Changing a minibinder against an ArsR family regulator

The target is an ArsR family transcriptional regulator from Thiomicrospira.

Target sequence: MTNFWHSLPLDQLAAHGKVISDPVRLRLLTLLASQPSLCVCELVSATALGQSLISRHLAYLKRHGWVDAQRQGAWMHYQLITPLPLPIEPWLQAWQTHPDFVADFARLSAPTC

Starting binder: PTREEIIDEFFLDGALTAGSETAHREGSPELGELAAELFLAVRRGTAEEYIERKARDGELRRRLEEILEEARRDVAAFLEFAEDVADEEQ

A model of the two together, with the target as the first chain:
Amino acid sequence: MTNFWHSLPLDQLAAHGKVISDPVRLRLLTLLASQPSLCVCELVSATALGQSLISRHLAYLKRHGWVDAQRQGAWMHYQLITPLPLPIEPWLQAWQTHPDFVADFARLSAPTC
Amino acid sequence: PTREEIIDEFFLDGALTAGSETAHREGSPELGELAAELFLAVRRGTAEEYIERKARDGELRRRLEEILEEARRDVAAFLEFAEDVADEEQ
């Protein structure tokens, strides 16, 4: 697969920049980078935010090609799309120990979905 | 895609995530599926008819009515968000 971000028009690159300009979406992306997949309940628990807010941001990420969703029974699981629309994987790895993100990881429970 | 198609796609996603969280919180895949369908029924204005059709006993009716109260607030917020995204793509 070719690296499609090399051929994106400038307005599409800017739209992807908007995706990562929101703290909730950065937290979701950083959490998702730490695991092969996470279910909605794990993301809600880890962020300590309301389910409705998480749902809207996940839909936004999915719409813009940052995450995929899969149903497993009644549960929805999310994973990052590889490669990401912008090449920020090193940042998502580094942010896992950043003070503003570390509380989310402390709340991340063992997957049971 | 039309503006309405974009909004509808968002509502399908929202229904599935609402159902997933309900299934986990309640320990009930069945309630999760009902919650997802109720989310969409609120969007369509048919939620009361849906509950009448699905509630087999008073306990299930009570739980669906509780879920309905959540869904009304969530659908309103979700619509506003979905419209903003559709407008961005125009």

All structures and outcomes here are model predictions rather than experimental results.

Q: How do L to E at binder position 16 and A to E at position 76 alter predicted binding?

A: They erode it sharply, so the starting design remains the template, the best design so far. L16, in the binder's first helix, lies against the target's R71 and M76. E16 forms a salt bridge with R71 but leaves M76, while binder position 76 has no steady contact either way. Lost nonpolar packing may be the cost, though the changes cannot be separated.

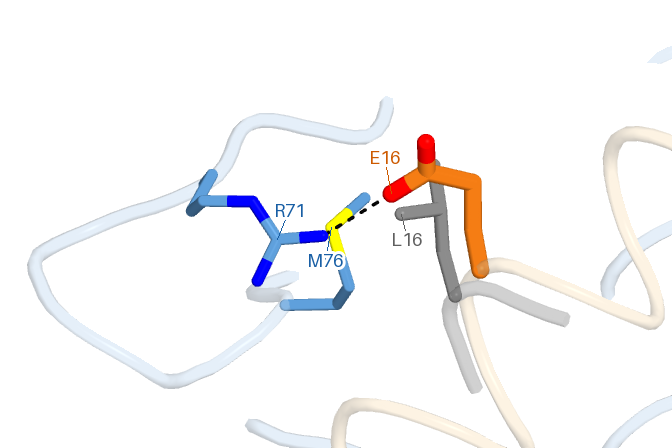
L to E at position 16 beside R71 and M76, with the old side chain gray, the new one orange and target residues blue. Each close-up shows one of several predicted models, with close polar atoms joined by dashes; the text follows the consensus of the predictions, so the two can differ.

Q: Does predicted binding rise after D to Y at position 13?

A: No, it falls steeply. D13 rests on the target's A59 and forms a salt bridge with K62. Tyrosine removes the charge and adds a bulky ring, either of which could matter, but the variant has no reliable pose to examine.

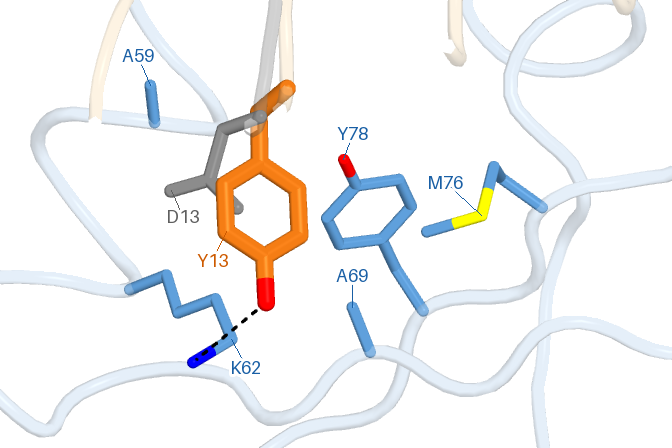
D to Y at position 13, with target residues A59, K62, A69, M76 and Y78.

Q: Would F to E at position 81 hurt the binder's modelled grip?

A: Yes, it would weaken it greatly. F81, in the fourth helix, sits against the target's R56 and Y60. With glutamate, the model cannot place the binder with confidence. An acid might seem a natural partner for arginine, but this patch apparently prefers a broad, nonpolar ring.

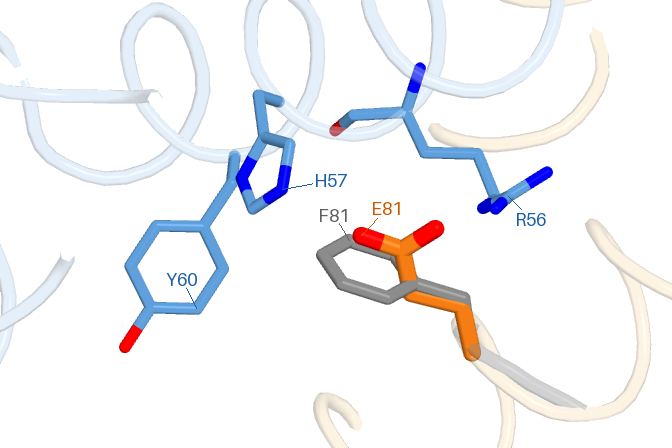
F to E at position 81, laid onto the earlier design's pose, with target residues R56, H57 and Y60.

Q: If E to H at position 88 were adopted, would it be worth keeping?

A: No, predicted binding declines drastically, and the pose becomes uncertain. E88 only grazes the target's K18 and Y60. Losing a negative charge near a lysine may contribute, but such faint contacts do not explain so large a drop.

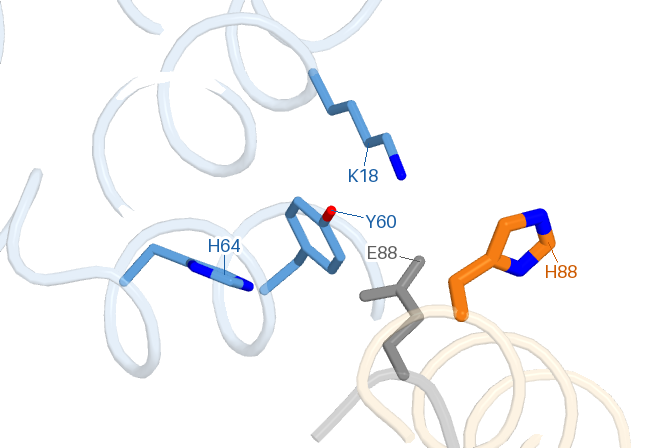
E to H at position 88, with target residues K18, Y60 and H64.

Q: Do E to Y at position 21 and E to I at position 89 weaken or strengthen predicted binding?

A: They strengthen it, and both enter the template. E21 touches the target's Q51, whereas Y21 also reaches V44, plausibly covering more nonpolar surface. I89 replaces a salt bridge to the target's R63 with packing against it. The binder's E88 also gains a hydrogen bond to Y60, and its I6 slips away from R63. This variant alone cannot divide the credit.

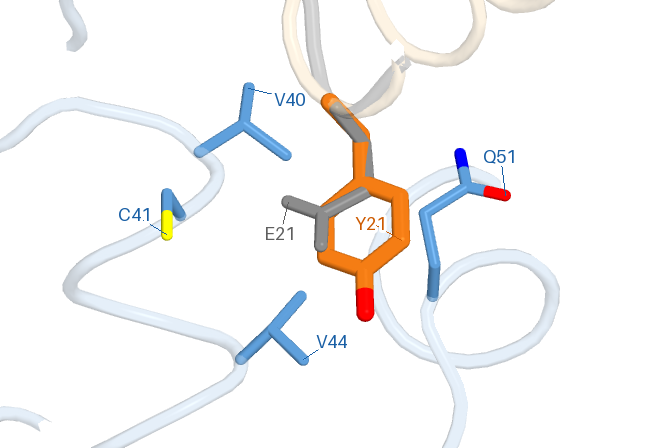
E to Y at position 21, with target residues V40, C41, V44 and Q51.

Q: What does D to N at position 13 do to predicted binding?

A: It erodes it. Asparagine is about the size of aspartate but neutral. It still touches the target's K62, yet loses the salt bridge and the contact with A59. The binder's E9 pairs with K62 instead, apparently without making up the loss. Together with the tyrosine result, this suggests that position 13 needs its charge.

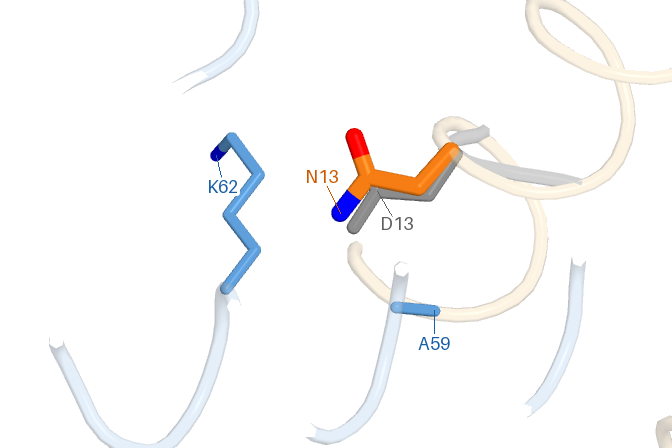
D to N at position 13, with target residues A59 and K62.

Q: Does modelled binding rise after F to Y at position 10?

A: No, it falls. Both rings nestle against the target's A59, Y60 and R63, so the contacts do not explain the difference. Perhaps the added hydroxyl is costly to bury without a hydrogen-bond partner.

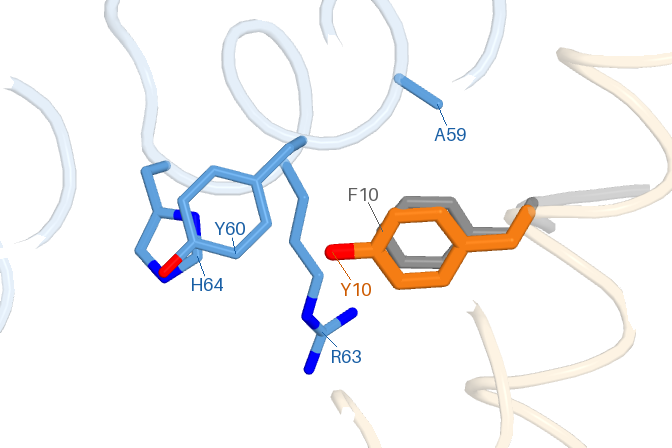
F to Y at position 10, with target residues A59, Y60, R63 and H64.

Q: Would T to N at position 17 hurt the predicted grip?

A: No, it would improve it, and N17 joins the template. T17 lies against the target's V40 and Y78 and hydrogen-bonds to S55. N17 keeps these contacts, fits against S55 and adds a hydrogen bond to Y78. An amide can both donate and accept hydrogen bonds, which probably suits these neighboring hydroxyls. The binder's A77 also comes to rest on R56.

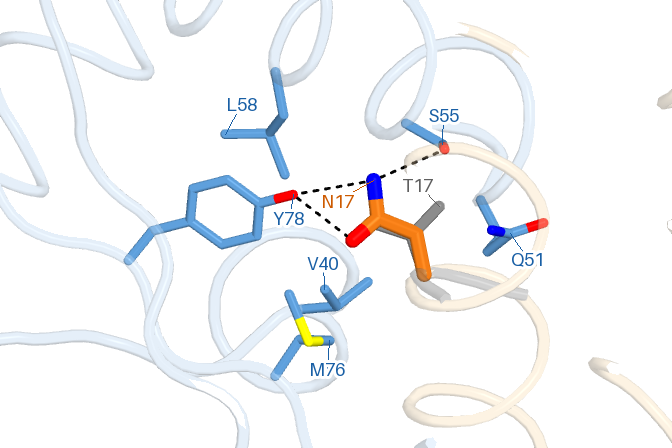
T to N at position 17, with target residues V40, Q51, S55, L58, M76 and Y78.

Q: Would I to N at position 89 be worth adopting?

A: Not especially; predicted binding barely changes, and I89 stays. Isoleucine leans on the target's R63, while asparagine hardly reaches it. This contact near the binder's end seems dispensable, which points toward Y21 as the more useful half of the earlier pair.

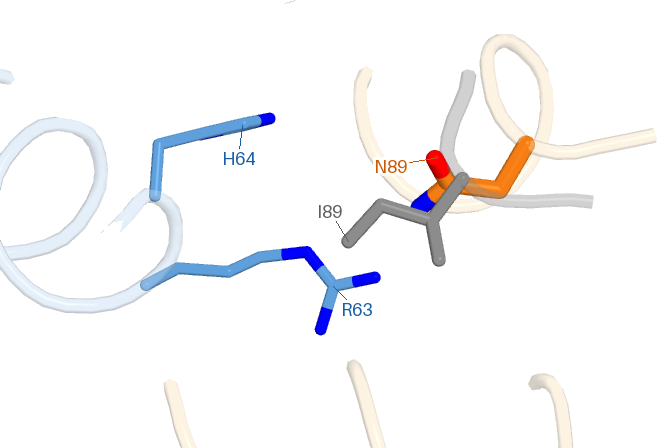
I to N at position 89, with target residues R63 and H64.

Q: Do N to I at position 17 and E to L at position 33 weaken or strengthen computed binding?

A: They weaken it. I17 keeps the packing on the target's V40, S55 and Y78 and adds A59, but its side chain cannot form hydrogen bonds. In the second helix, L33 gives up the salt bridge that E33 makes with the target's R71. Either polar loss could be responsible.

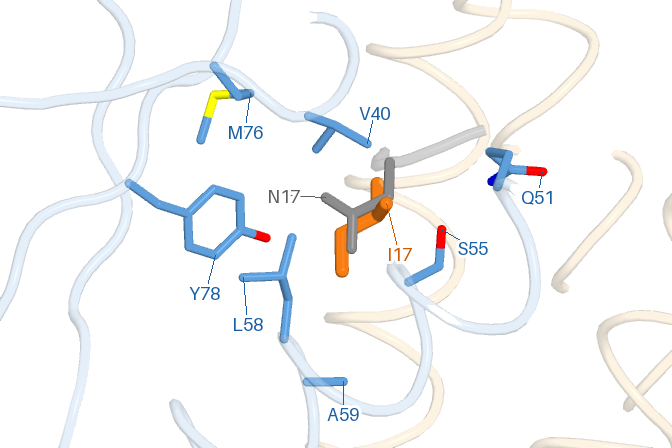
N to I at position 17, with target residues V40, Q51, S55, L58, A59, M76 and Y78.

Q: How does I to V at position 6 affect predicted binding?

A: It leaves it about as is, so the template keeps I6. Isoleucine just brushes the target's R63, and the smaller valine settles against it. The closer contact brings no clear benefit, suggesting that this position contributes little.

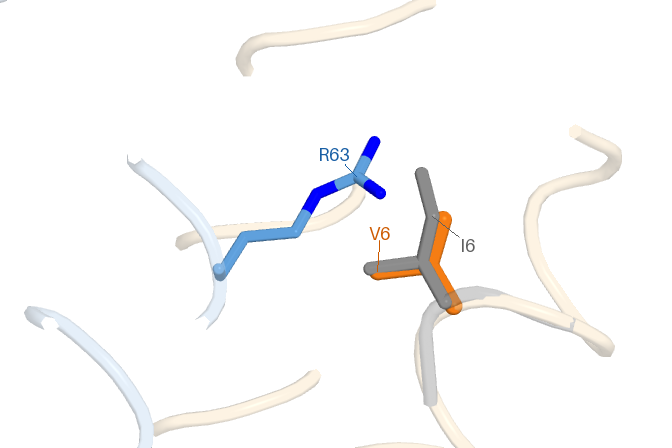
I to V at position 6, with target residue R63.

Q: Does predicted binding rise after L to V at position 16?

A: No, it falls. Leucine spans the target's R71 and M76, while the shorter valine reaches only M76. The binder's P29 also shifts from W75 to A74. Valine is less favorable in a helix, too. Along with the glutamate variant, this suggests that both reach and nonpolar character count here.

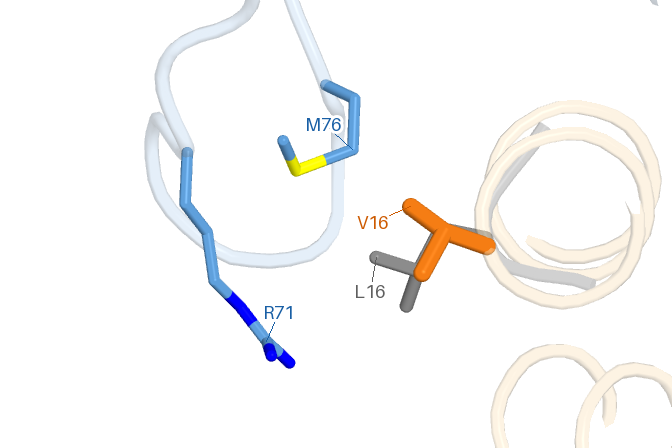
L to V at position 16, with target residues R71 and M76.

Q: Would Y to K at position 21 hurt the modelled grip?

A: Yes, it would weaken it. Lysine keeps the target's Q51 but loses V44, the same contact glutamate lacked. Nearby, the binder's N17 loses its packing on V40 and its hydrogen bond to S55. The ring therefore seems to cover V44 and may also help seat its neighbor.

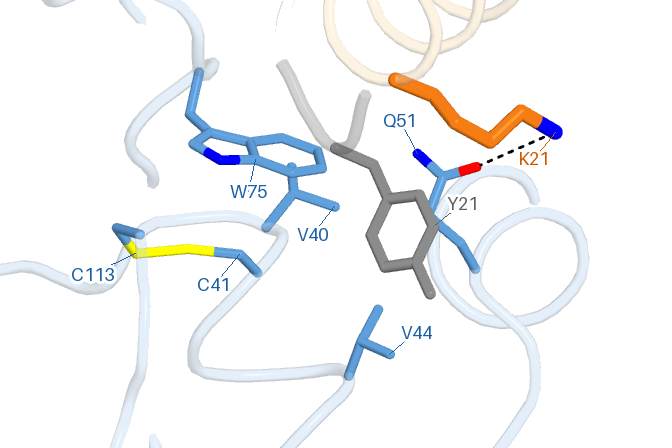
Y to K at position 21, with target residues V40, C41, V44, Q51, W75 and C113.

Q: Would F to M at position 78 be worth adopting?

A: Yes, predicted binding improves, and M78 goes into the template. The binder's F78 presses on the target's S55, R56 and A59, while methionine touches only R56. The contacts alone do not explain the gain. A slimmer, flexible side chain may let the helices sit together more comfortably.

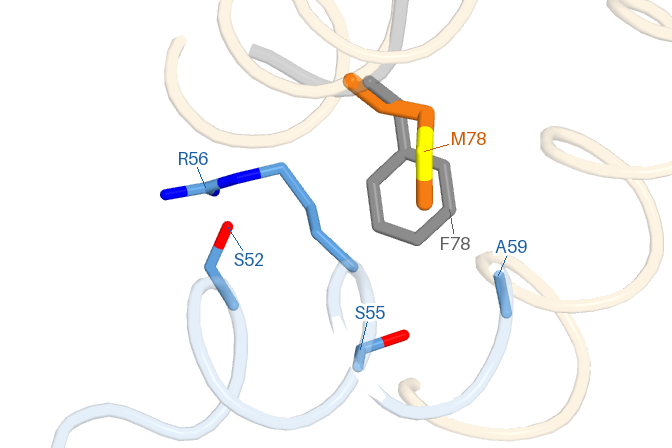
F to M at position 78, with target residues S52, S55, R56 and A59.

Q: Does D to E at position 74 weaken or strengthen predicted binding?

A: It weakens it. D74 sits against the target's S52 and hydrogen-bonds to it. Glutamate has the same charge but only skims Q51 and S52, and the binder's A77 and M78 both lose R56. The extra length probably spoils a close fit that steadies this part of the fourth helix.

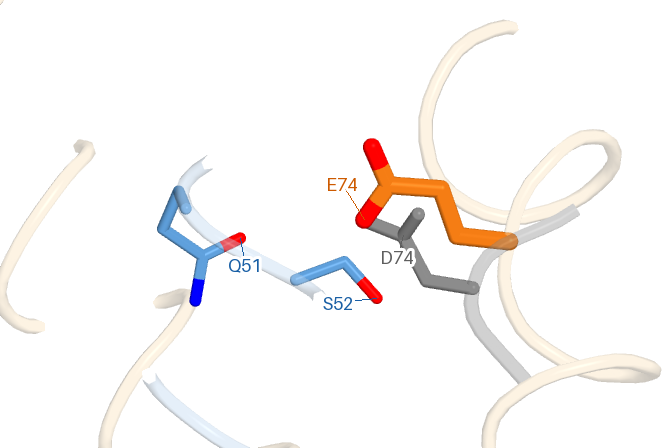
D to E at position 74, with target residues Q51 and S52.

Q: What does H to F at position 24 do to computed binding?

A: It leaves it much the same, and H24 stays. Histidine contacts the target's C41, W75 and C113, while phenylalanine keeps the cysteines but loses W75. Either ring appears adequate here.

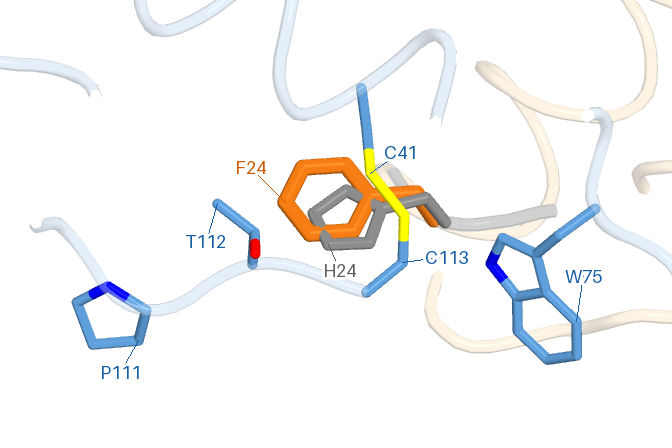
H to F at position 24, with target residues C41, W75, P111, T112 and C113.

Q: Does predicted binding rise after E to D at position 88?

A: No, it stays flat, and E88 is retained. In this template, glutamate rests on the target's K18, forms a salt bridge with it and hydrogen-bonds to Y60. Aspartate keeps only the salt bridge. Since histidine fared so poorly in the starting design, charge seems to matter more than length.

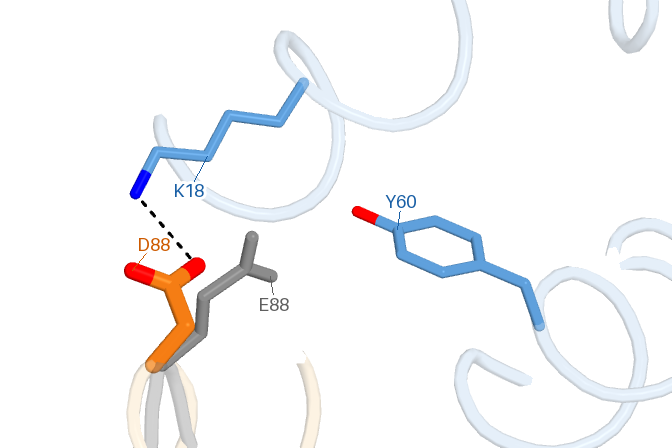
E to D at position 88, with target residues K18 and Y60.

Q: Would A to E at position 18 hurt the predicted grip?

A: No, binding should hold steady, and the template keeps its alanine. Both side chains make only glancing contact with the target's Q51, so the new charge probably finds little to engage. The binder's E88 loses its salt bridge to the target's K18 without clear cost, a caution against crediting that particular pairing too much.

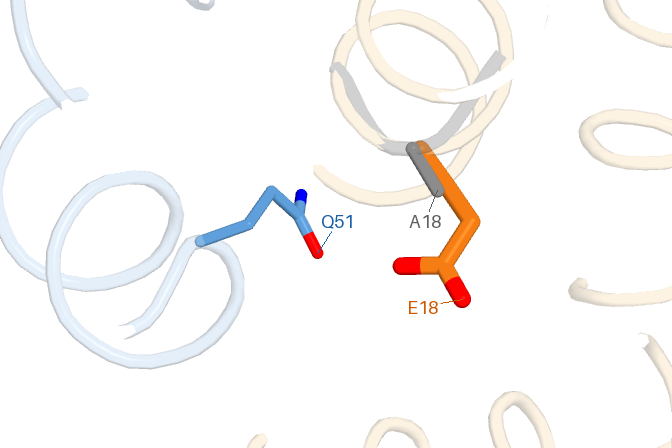
A to E at position 18, with target residue Q51.

Q: Would F to H at position 10 and S to N at position 20 be worth adopting together?

A: No, predicted binding declines sharply. H10 gains a hydrogen bond to the backbone of the target's A59 but loses Y60. S20 tucks against the target's W75 and M76 and hydrogen-bonds to the M76 backbone, whereas the larger N20 keeps only W75. The binder's D13 also loses packing on A59 and K62, and L16 leaves M76. The first helix seems less well seated, though neither change can be singled out.

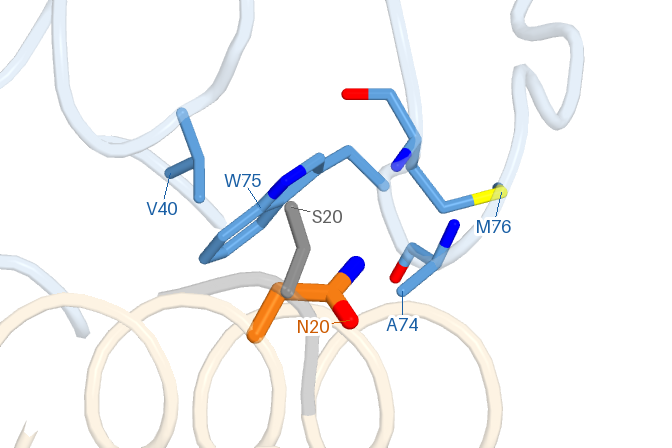
S to N at position 20, with target residues V40, A74, W75 and M76.

The best design overall carries T to N at position 17, E to Y at position 21, F to M at position 78 and E to I at position 89. It is predicted to bind far better than the start, with a confidently modelled interface.

Final binder: PTREEIIDEFFLDGALNAGSYTAHREGSPELGELAAELFLAVRRGTAEEYIERKARDGELRRRLEEILEEARRDVAAMLEFAEDVADEIQ

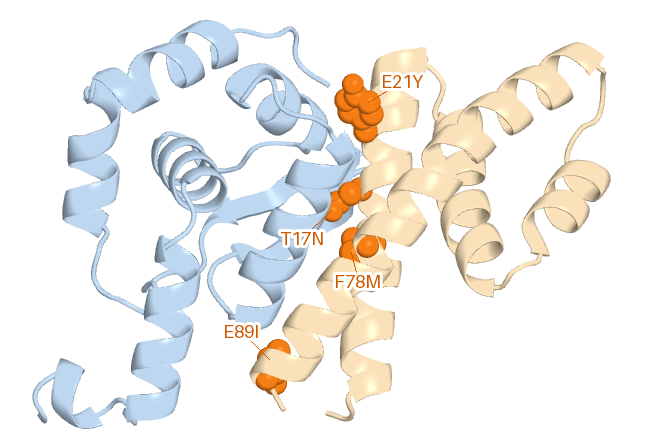
The final complex, with the target pale blue, the binder pale orange and side chains that differ from the start as orange spheres.

The predictions favor a binder whose first and fourth helices carry the interface. On the first, they favor phenylalanine at position 10 against the target's A59, Y60 and R63, aspartate at 13 for K62, and leucine at 16 on M76. Further along, they favor asparagine at 17 to bond with the target's S55 and Y78, and tyrosine at 21 over V44 and Q51. The small serine at 20 looks worth keeping for its bond to the M76 backbone, though it is never changed alone.

On the fourth helix, the predictions favor a short aspartate at 74 for the target's S52, methionine at 78 on R56, phenylalanine at 81 across R56 and Y60, and an acid at 88 near K18. Binder positions 6, 18, 24 and 89 tolerate the alternatives tried. The models argue against more polar residues at 10, 16 or 81, removing the charge at 13 or 88, shortening 16, lengthening 74, or trading the ring at 21 for a charged side chain.